# Tuning a nanobody against an acyl carrier protein

The starting design is a 112-residue nanobody (VHH) modelled against an acyl carrier protein from Actinomycetota. Every structure and binding verdict here comes from computation, not experiment.

Target sequence: MQAPDLDGTVRHVVAAHLDLAPEVLTVDLALGDLGLDDDCAFELLVAVEEALDVRFPDDFFDGVTTYGELTTAVRVAVGG

Starting design: EVQLVESGGGLVQAGGSLRLSCVASGIIISNRNLAWYRQPPGNERDWVATILIRSTVYADSVKGRFTVSRDNAKNTLYLQMNSLEPEDTATYYCWDSGRKIWGQGTLVTVSS

In silico complex, binder last:
């Protein structure tokens, strides 16, 4: 039985939400480079919540600066 | 009213270079995620590169050979293609994710 592909699911959801090729989302990609304001960042959080059927705190992305940090934060929150 | 118009395609021999242009109207390119895609004859459209605010990400197949840049004064995105190979033959499109629009494409043919 395969473990759930959490990182792949997050990559697909983020790429689809932002209309990016999934390959753009490298571990070290600075999220500020995507031009997200607070509203866009919140909409992205909601998209991830819906895809994973979970809820995160409203400040979930605080302190998250790279795509790799985003995926780690999601993994910790879902696994925890 | 928003348009992306590619140009600069043509026939070039393997090992050669071309610079493609994508002139935008109805949008200002400086704060936008823009991309180049290509569609080889009879095949699906493949991602080539995406330019972000401060960085550019390239497909492995073009890394080191292709460079994306923008000229804000001319509202134009460029694709500099060096060391061209026959496998680079395709129609090249620019893409704006914010408005979800494509250009009409410019054909690049690389002969061996």
């Amino acid at each position: 039985m395969q473990a759930p592909d959490l990182d792949g699911t997050v990559r697909h959801v983020v790429a689809a939400h932002l209309d990016l090729a999934p390959e753009v989302l490298t571990v070290d990609l600075a999220l500020g480079d995507l031009g997200l304001d607070d509203d866009c960042a919140f909409e992205l959080l909601v998209a991830v919540e819906e895809a994973l059927d979970v809820r995160f705190p409203d400040d979930f992305f605080d302190g998250v600066t790279t795509y790799g940090e985003l995926t780690t934060a999601v993994r910790v929150a879902v696994g925890g | 009213e928003v348009q992306l118009v590619e140009s600069g395609g043509g026939l070039v021999q393997a090992g050669g270079s071309l610079r493609l242009s994508c002139v935008a109207s109805g949008i200002i390119i400086s704060n936008r995620n823009l991309a180049w895609y290509r569609q080889p004859p009879g095949n699906e459209r493949d991602w080539v590169a995406t330019i972000l605010i401060r960085s550019t990400v390239y497909a492995d197949s073009v890394k080191g050979r292709f460079t994306v840049s923008r000229d804000n004064a001319k509202n134009t995105l460029y694709l500099q293609m060096n060391s061209l190979e026959p496998e680079d033959t395709a129609t090249y499109y620019c893409w704006d994710s914010g408005r979800k629009i494509w250009g009409q494409g410019t054909l690049v043919t690389v002969s061996s």

Residues are numbered sequentially along each chain, not by an antibody scheme. The binder's CDR2 loop gathers around target D33: the backbones of I53, R54 and S55 hydrogen-bond to it, as does the S55 side chain, while L52 rests against target D33 and L34. Binder W47 lies over target A21, E23 and V24, with T50 and V57 also touching V24. In CDR3, S97 and K100 meet target D19, K100 through a salt bridge.

Each variant is built on and compared with the template, the best design so far. Mutations always refer to the binder.

## 1. S55T

Is the S55T variant's predicted binding stronger or weaker?

Prediction: Neither; about equal. Threonine keeps the backbone hydrogen bond to target D33 but loses serine's side-chain bond, while binder L52 gains contact with target L29. The template keeps serine.

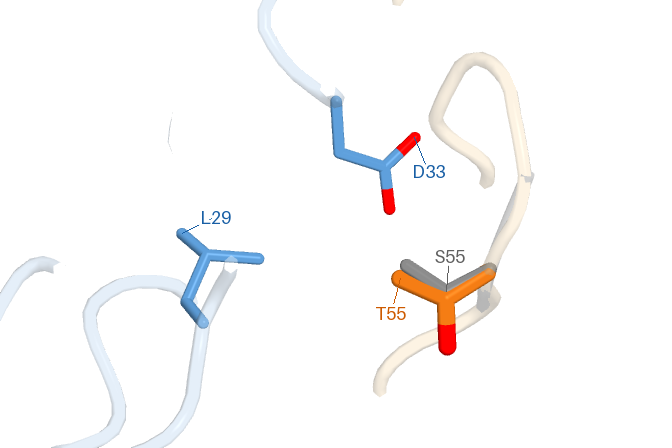
S55T near target L29 and D33, with the old side chain gray, the new one orange and target residues blue. Throughout, dashed lines are the polar contacts of just the one model drawn; the discussion ignores those that don't recur across predictions.

## 2. L52Y

Is L52Y expected to make the binder stickier?

Prediction: No, far less sticky. Leucine sits against target D33 and L34, but with tyrosine the binder cannot be placed reliably. The ring may be too bulky for this spot.

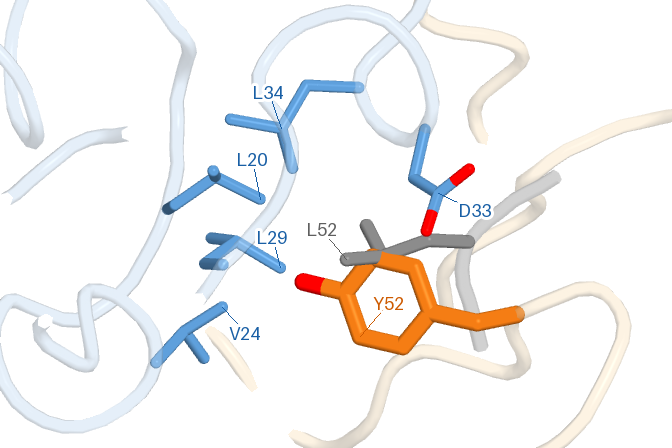
L52Y with target L20, V24, L29, D33 and L34.

## 3. N33R

Is N33R, in CDR1, harmful or helpful to the modelled complex?

Prediction: Helpful. Asparagine only grazes target L20, D33 and L34. Arginine hydrogen-bonds to the backbone of target L18 and L34 and lies against L34, so its longer reach probably explains the gain. N33R joins the template.

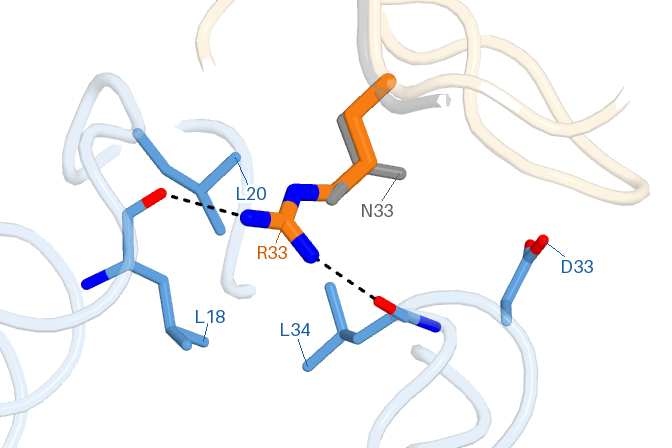
N33R with target L18, L20, D33 and L34.

## 4. I53R and S55G

Does pairing I53R with S55G hurt or help predicted binding?

Prediction: It hurts badly. In the template, both positions hydrogen-bond to target D33, and I53 also contacts target G35. The variant has no dependable placement. Glycine removes a hydroxyl and may loosen the loop, but either mutation could be responsible.

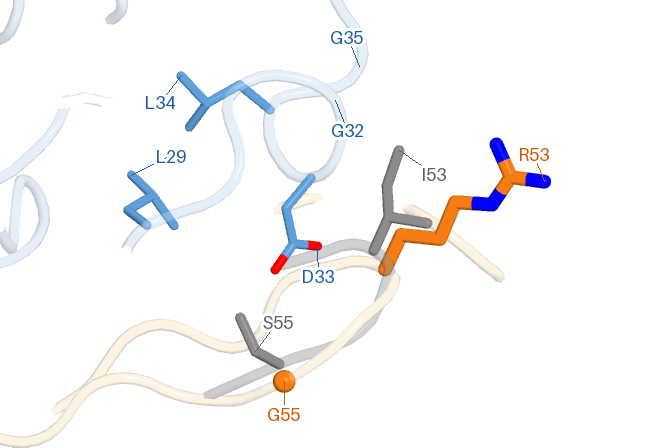
I53R and S55G, overlaid on the template's pose, near target G32, D33, L34 and G35.

## 5. L52V

Should we expect stronger or weaker binding from L52V?

Prediction: Much weaker. The template's leucine touches target V24, D33 and L34; with valine, no convincing complex emerges. Valine is also hydrophobic but may be too short to span these residues.

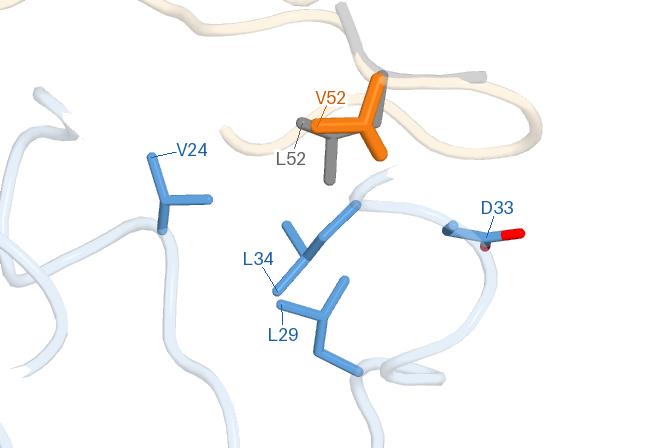
L52V with target V24, L29, D33 and L34.

## 6. T50E and L52D

Do T50E and L52D make the modelled binder stickier?

Prediction: No, far less sticky. Both original residues lean on target V24, and the variant's position is unresolved. Carboxylates plausibly suit neither that nonpolar side chain nor the negative target D33 nearby, though the mutations are not tested separately.

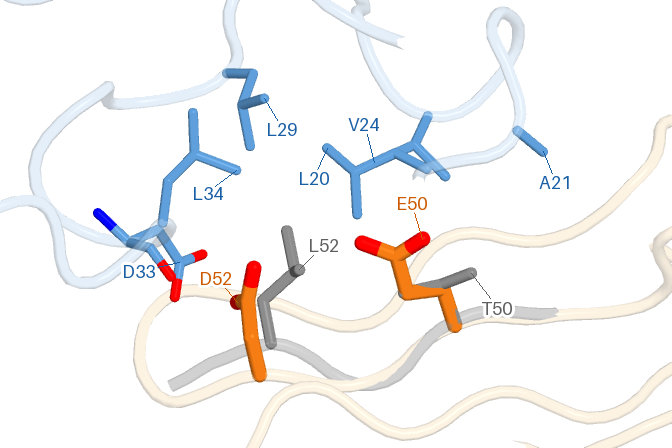
T50E and L52D, overlaid on the template's pose, near target A21, V24, D33 and L34.

## 7. I53N

Is I53N predicted to be harmful or helpful?

Prediction: Very harmful. Isoleucine lies against target D33 and G35 while its backbone bonds to D33. Asparagine leaves no trustworthy pose, suggesting that the nonpolar side chain helps seat the loop.

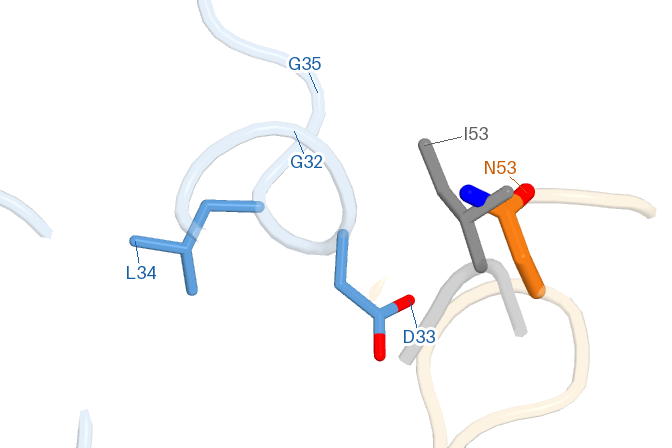
I53N, overlaid on the template's pose, with target G32, D33, L34 and G35.

## 8. R33I and S97N

Do R33I and S97N together hurt or help computed binding?

Prediction: They help. I33 gives up arginine's bonds to the target backbone but still touches target L34, a natural hydrophobic partner. N97 hydrogen-bonds to the backbone of target D19, a residue serine merely rests against. Binder L52 loses contact with target L34. Neither mutation can take sole credit, and both enter the template.

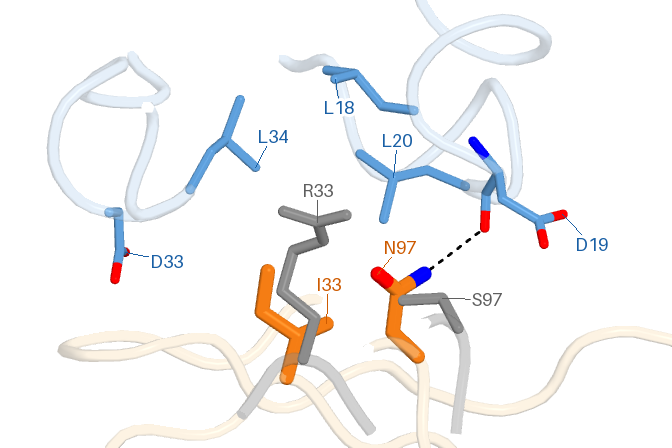
R33I and S97N with target L18, D19, L20, D33 and L34.

## 9. L52E, I53V, R54H and S55E

With L52E, I53V, R54H and S55E, is modelled binding stronger or weaker?

Prediction: Far weaker. All four original residues engage target D33, and the rewritten loop finds no reliable fit. Repulsion between the glutamates and that aspartate is one possible cause.

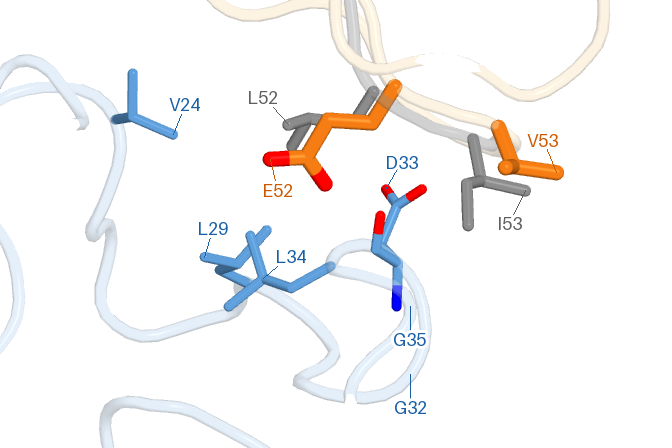
I53V and L52E, overlaid on the template's pose, near target V24, G32, D33 and L34.

## 10. I53N

On the current template, is I53N expected to make the binder stickier?

Prediction: No, less sticky. This time the complex can be modelled, and N53 only brushes target D33. The backbone hydrogen bonds from binder positions 53 and 55 disappear, so a side-chain change seems able to unseat the main chain.

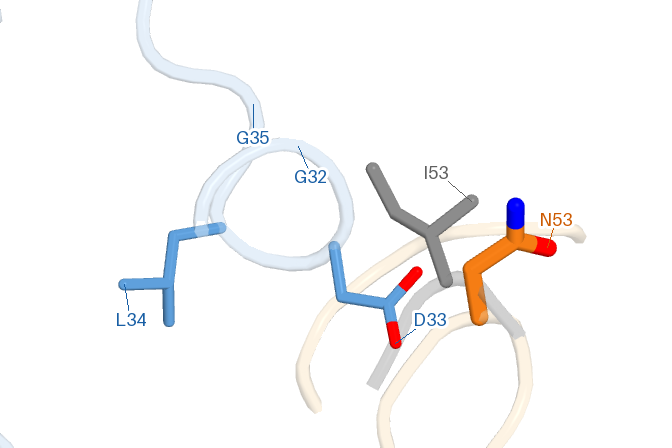
I53N with target G32, D33, L34 and G35.

## 11. N31G

Is N31G harmful or helpful to the computed complex?

Prediction: Neither; roughly neutral. This CDR1 position has no lasting target contact with either residue, which likely explains the indifference. The template keeps asparagine.

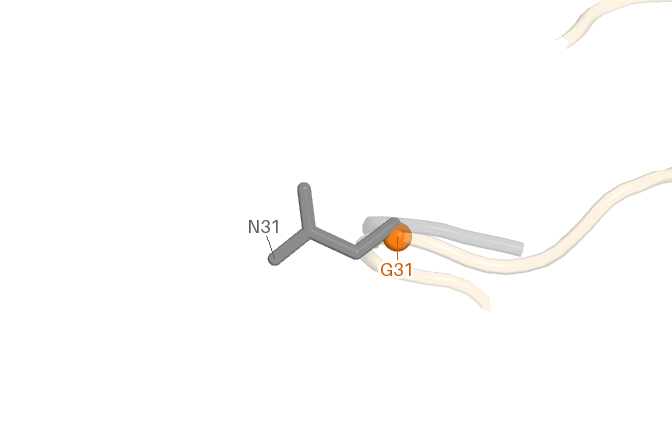
N31G, with no target residue close enough to draw.

## 12. T50S, L52Q, R54K and K100P

Do T50S, L52Q, R54K and K100P hurt or help predicted binding?

Prediction: They hurt greatly. The original residues contact target V24, D33 and D19, whereas the variant cannot be positioned with confidence. Glutamine makes position 52 polar and proline cannot form K100's salt bridge, but their shares of the loss are unknown.

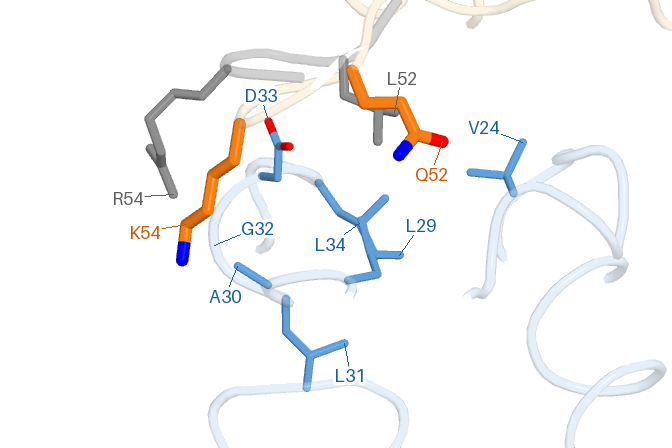
L52Q and R54K, overlaid on the template's pose, near target V24, L29, D33 and L34.

## 13. S55D and V57F

Is binding expected to be stronger or weaker with S55D and V57F?

Prediction: Much weaker. S55 bonds to target D33 and V57 touches target V24, but the variant yields no credible arrangement. Aspartate may repel D33, phenylalanine may crowd V24, or both.

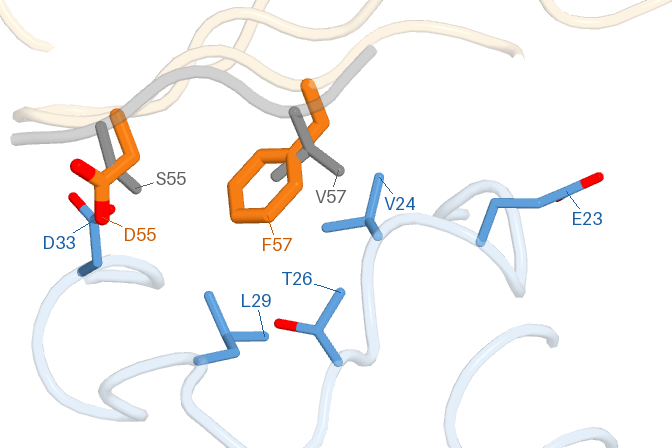
V57F and S55D with target E23, V24, T26, L29 and D33.

## 14. S55T

Does S55T make the current template stickier in the model?

Prediction: No, about equally sticky. Here threonine matches serine's backbone and side-chain bonds to target D33, so either small hydroxyl residue appears adequate. Serine stays.

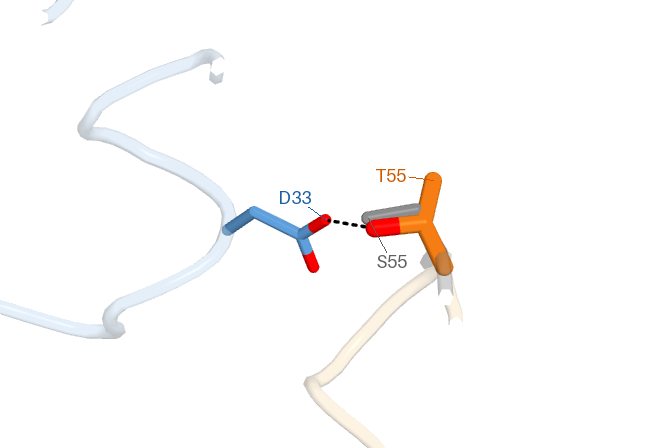
S55T beside target D33.

## 15. L52F

Is L52F harmful or helpful to the predicted complex?

Prediction: Very harmful. Leucine contacts target V24 and D33, while phenylalanine gives no settled pose. Alongside the tyrosine and valine results, this suggests that shape matters here beyond hydrophobicity.

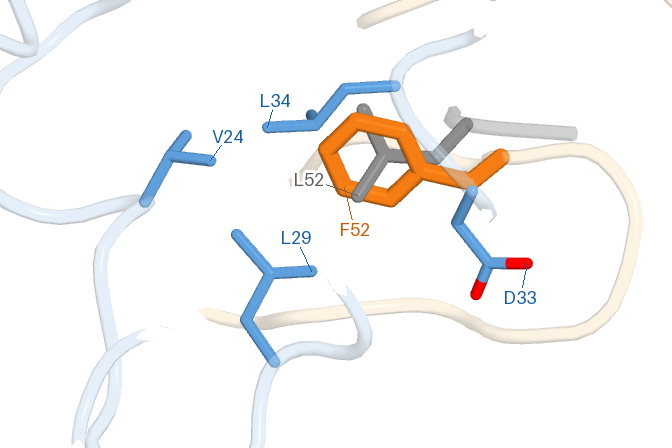
L52F with target V24, L29, D33 and L34.

## 16. N31G, L34M, R54T and N97R

Do N31G, L34M, R54T and N97R hurt or help modelled binding?

Prediction: They help. T54 keeps the backbone bond to target D33 and adds one through its hydroxyl. R97 trades asparagine's bond to target D19 for bonds to the backbone of target L18 and L34, while lying against D19. Arginine reached those same partners earlier from position 33.

Binder L52 regains target L34, and K100 keeps its salt bridge but packs less against target D19. Binder positions 31 and 34 make no steady contact before or after. T54 and R97 are thus the likeliest contributors, though neither is isolated. All four mutations join the template.

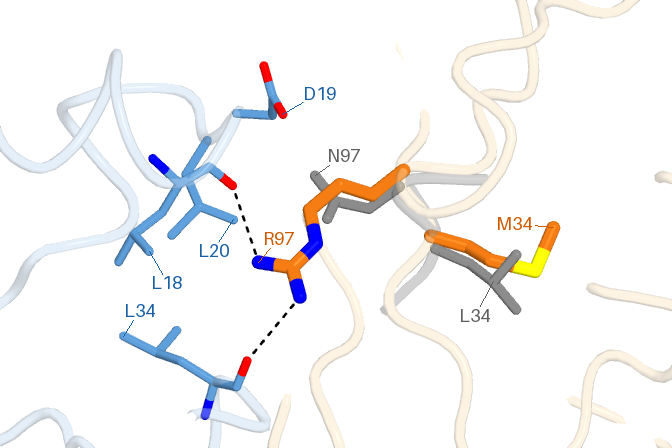
N97R and binder L34M with target L18, D19, L20 and L34.

## 17. S30A, T54R, R97P and R99A

Do S30A, T54R, R97P and R99A give stronger or weaker predicted binding?

Prediction: Weaker. R54 retains backbone bonding and touches target D33 but lacks threonine's side-chain bond. P97 still meets target D19 without bonding to target L18 or L34, and binder L52 loses target L34. A new bond from binder W95 to the D19 backbone apparently cannot compensate. Positions 30 and 99 have no consistent contact either way, so the losses at 54 and 97 are the probable causes.

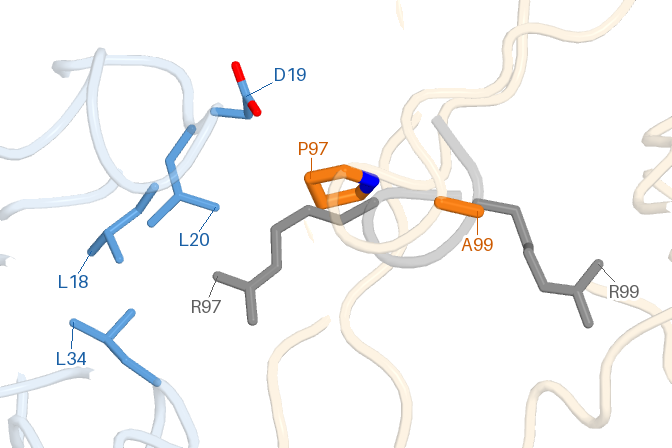
R97P and R99A with target L18, D19, L20 and L34.

## The best design

Variant 16 is best overall, carrying N31G, N33I, L34M, R54T and S97R relative to the start. Its predicted binding is far better than the starting design's, although confidence in the interface is only moderate.

Final sequence: EVQLVESGGGLVQAGGSLRLSCVASGIIISGRIMAWYRQPPGNERDWVATILITSTVYADSVKGRFTVSRDNAKNTLYLQMNSLEPEDTATYYCWDRGRKIWGQGTLVTVSS

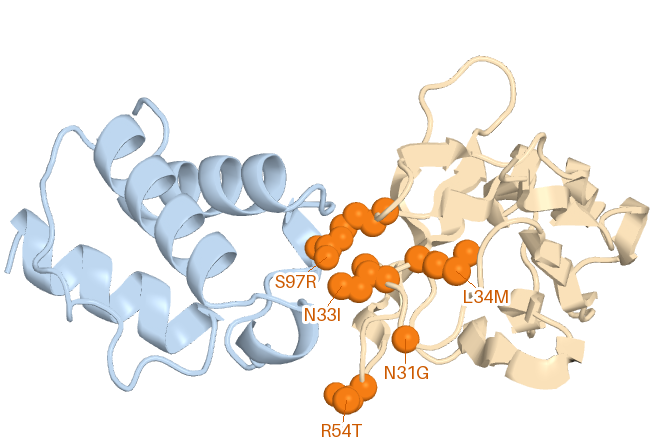
The final complex, with the target pale blue, the binder pale orange and side chains that differ from the start as orange spheres.

## What this target wants

The predictions favor a CDR2 loop that holds target D33 through the backbone of binder positions 53 to 55, supported by isoleucine at 53 and small hydroxyl side chains at 54 and 55. They favor leucine at 52, reaching target V24, D33 and L34. Binder W47, T50 and V57 cover target V24, and I33 meets target L34.

In CDR3, the preferred design has arginine at 97, bonding to the backbone of target L18 and L34, and lysine at 100, pairing with target D19.

The predictions argue against aromatic or shorter residues at 52 and asparagine at 53. Acidic residues at 50, 52 and 55 and proline at 97 or 100 also look unfavorable, although these appear only alongside other mutations.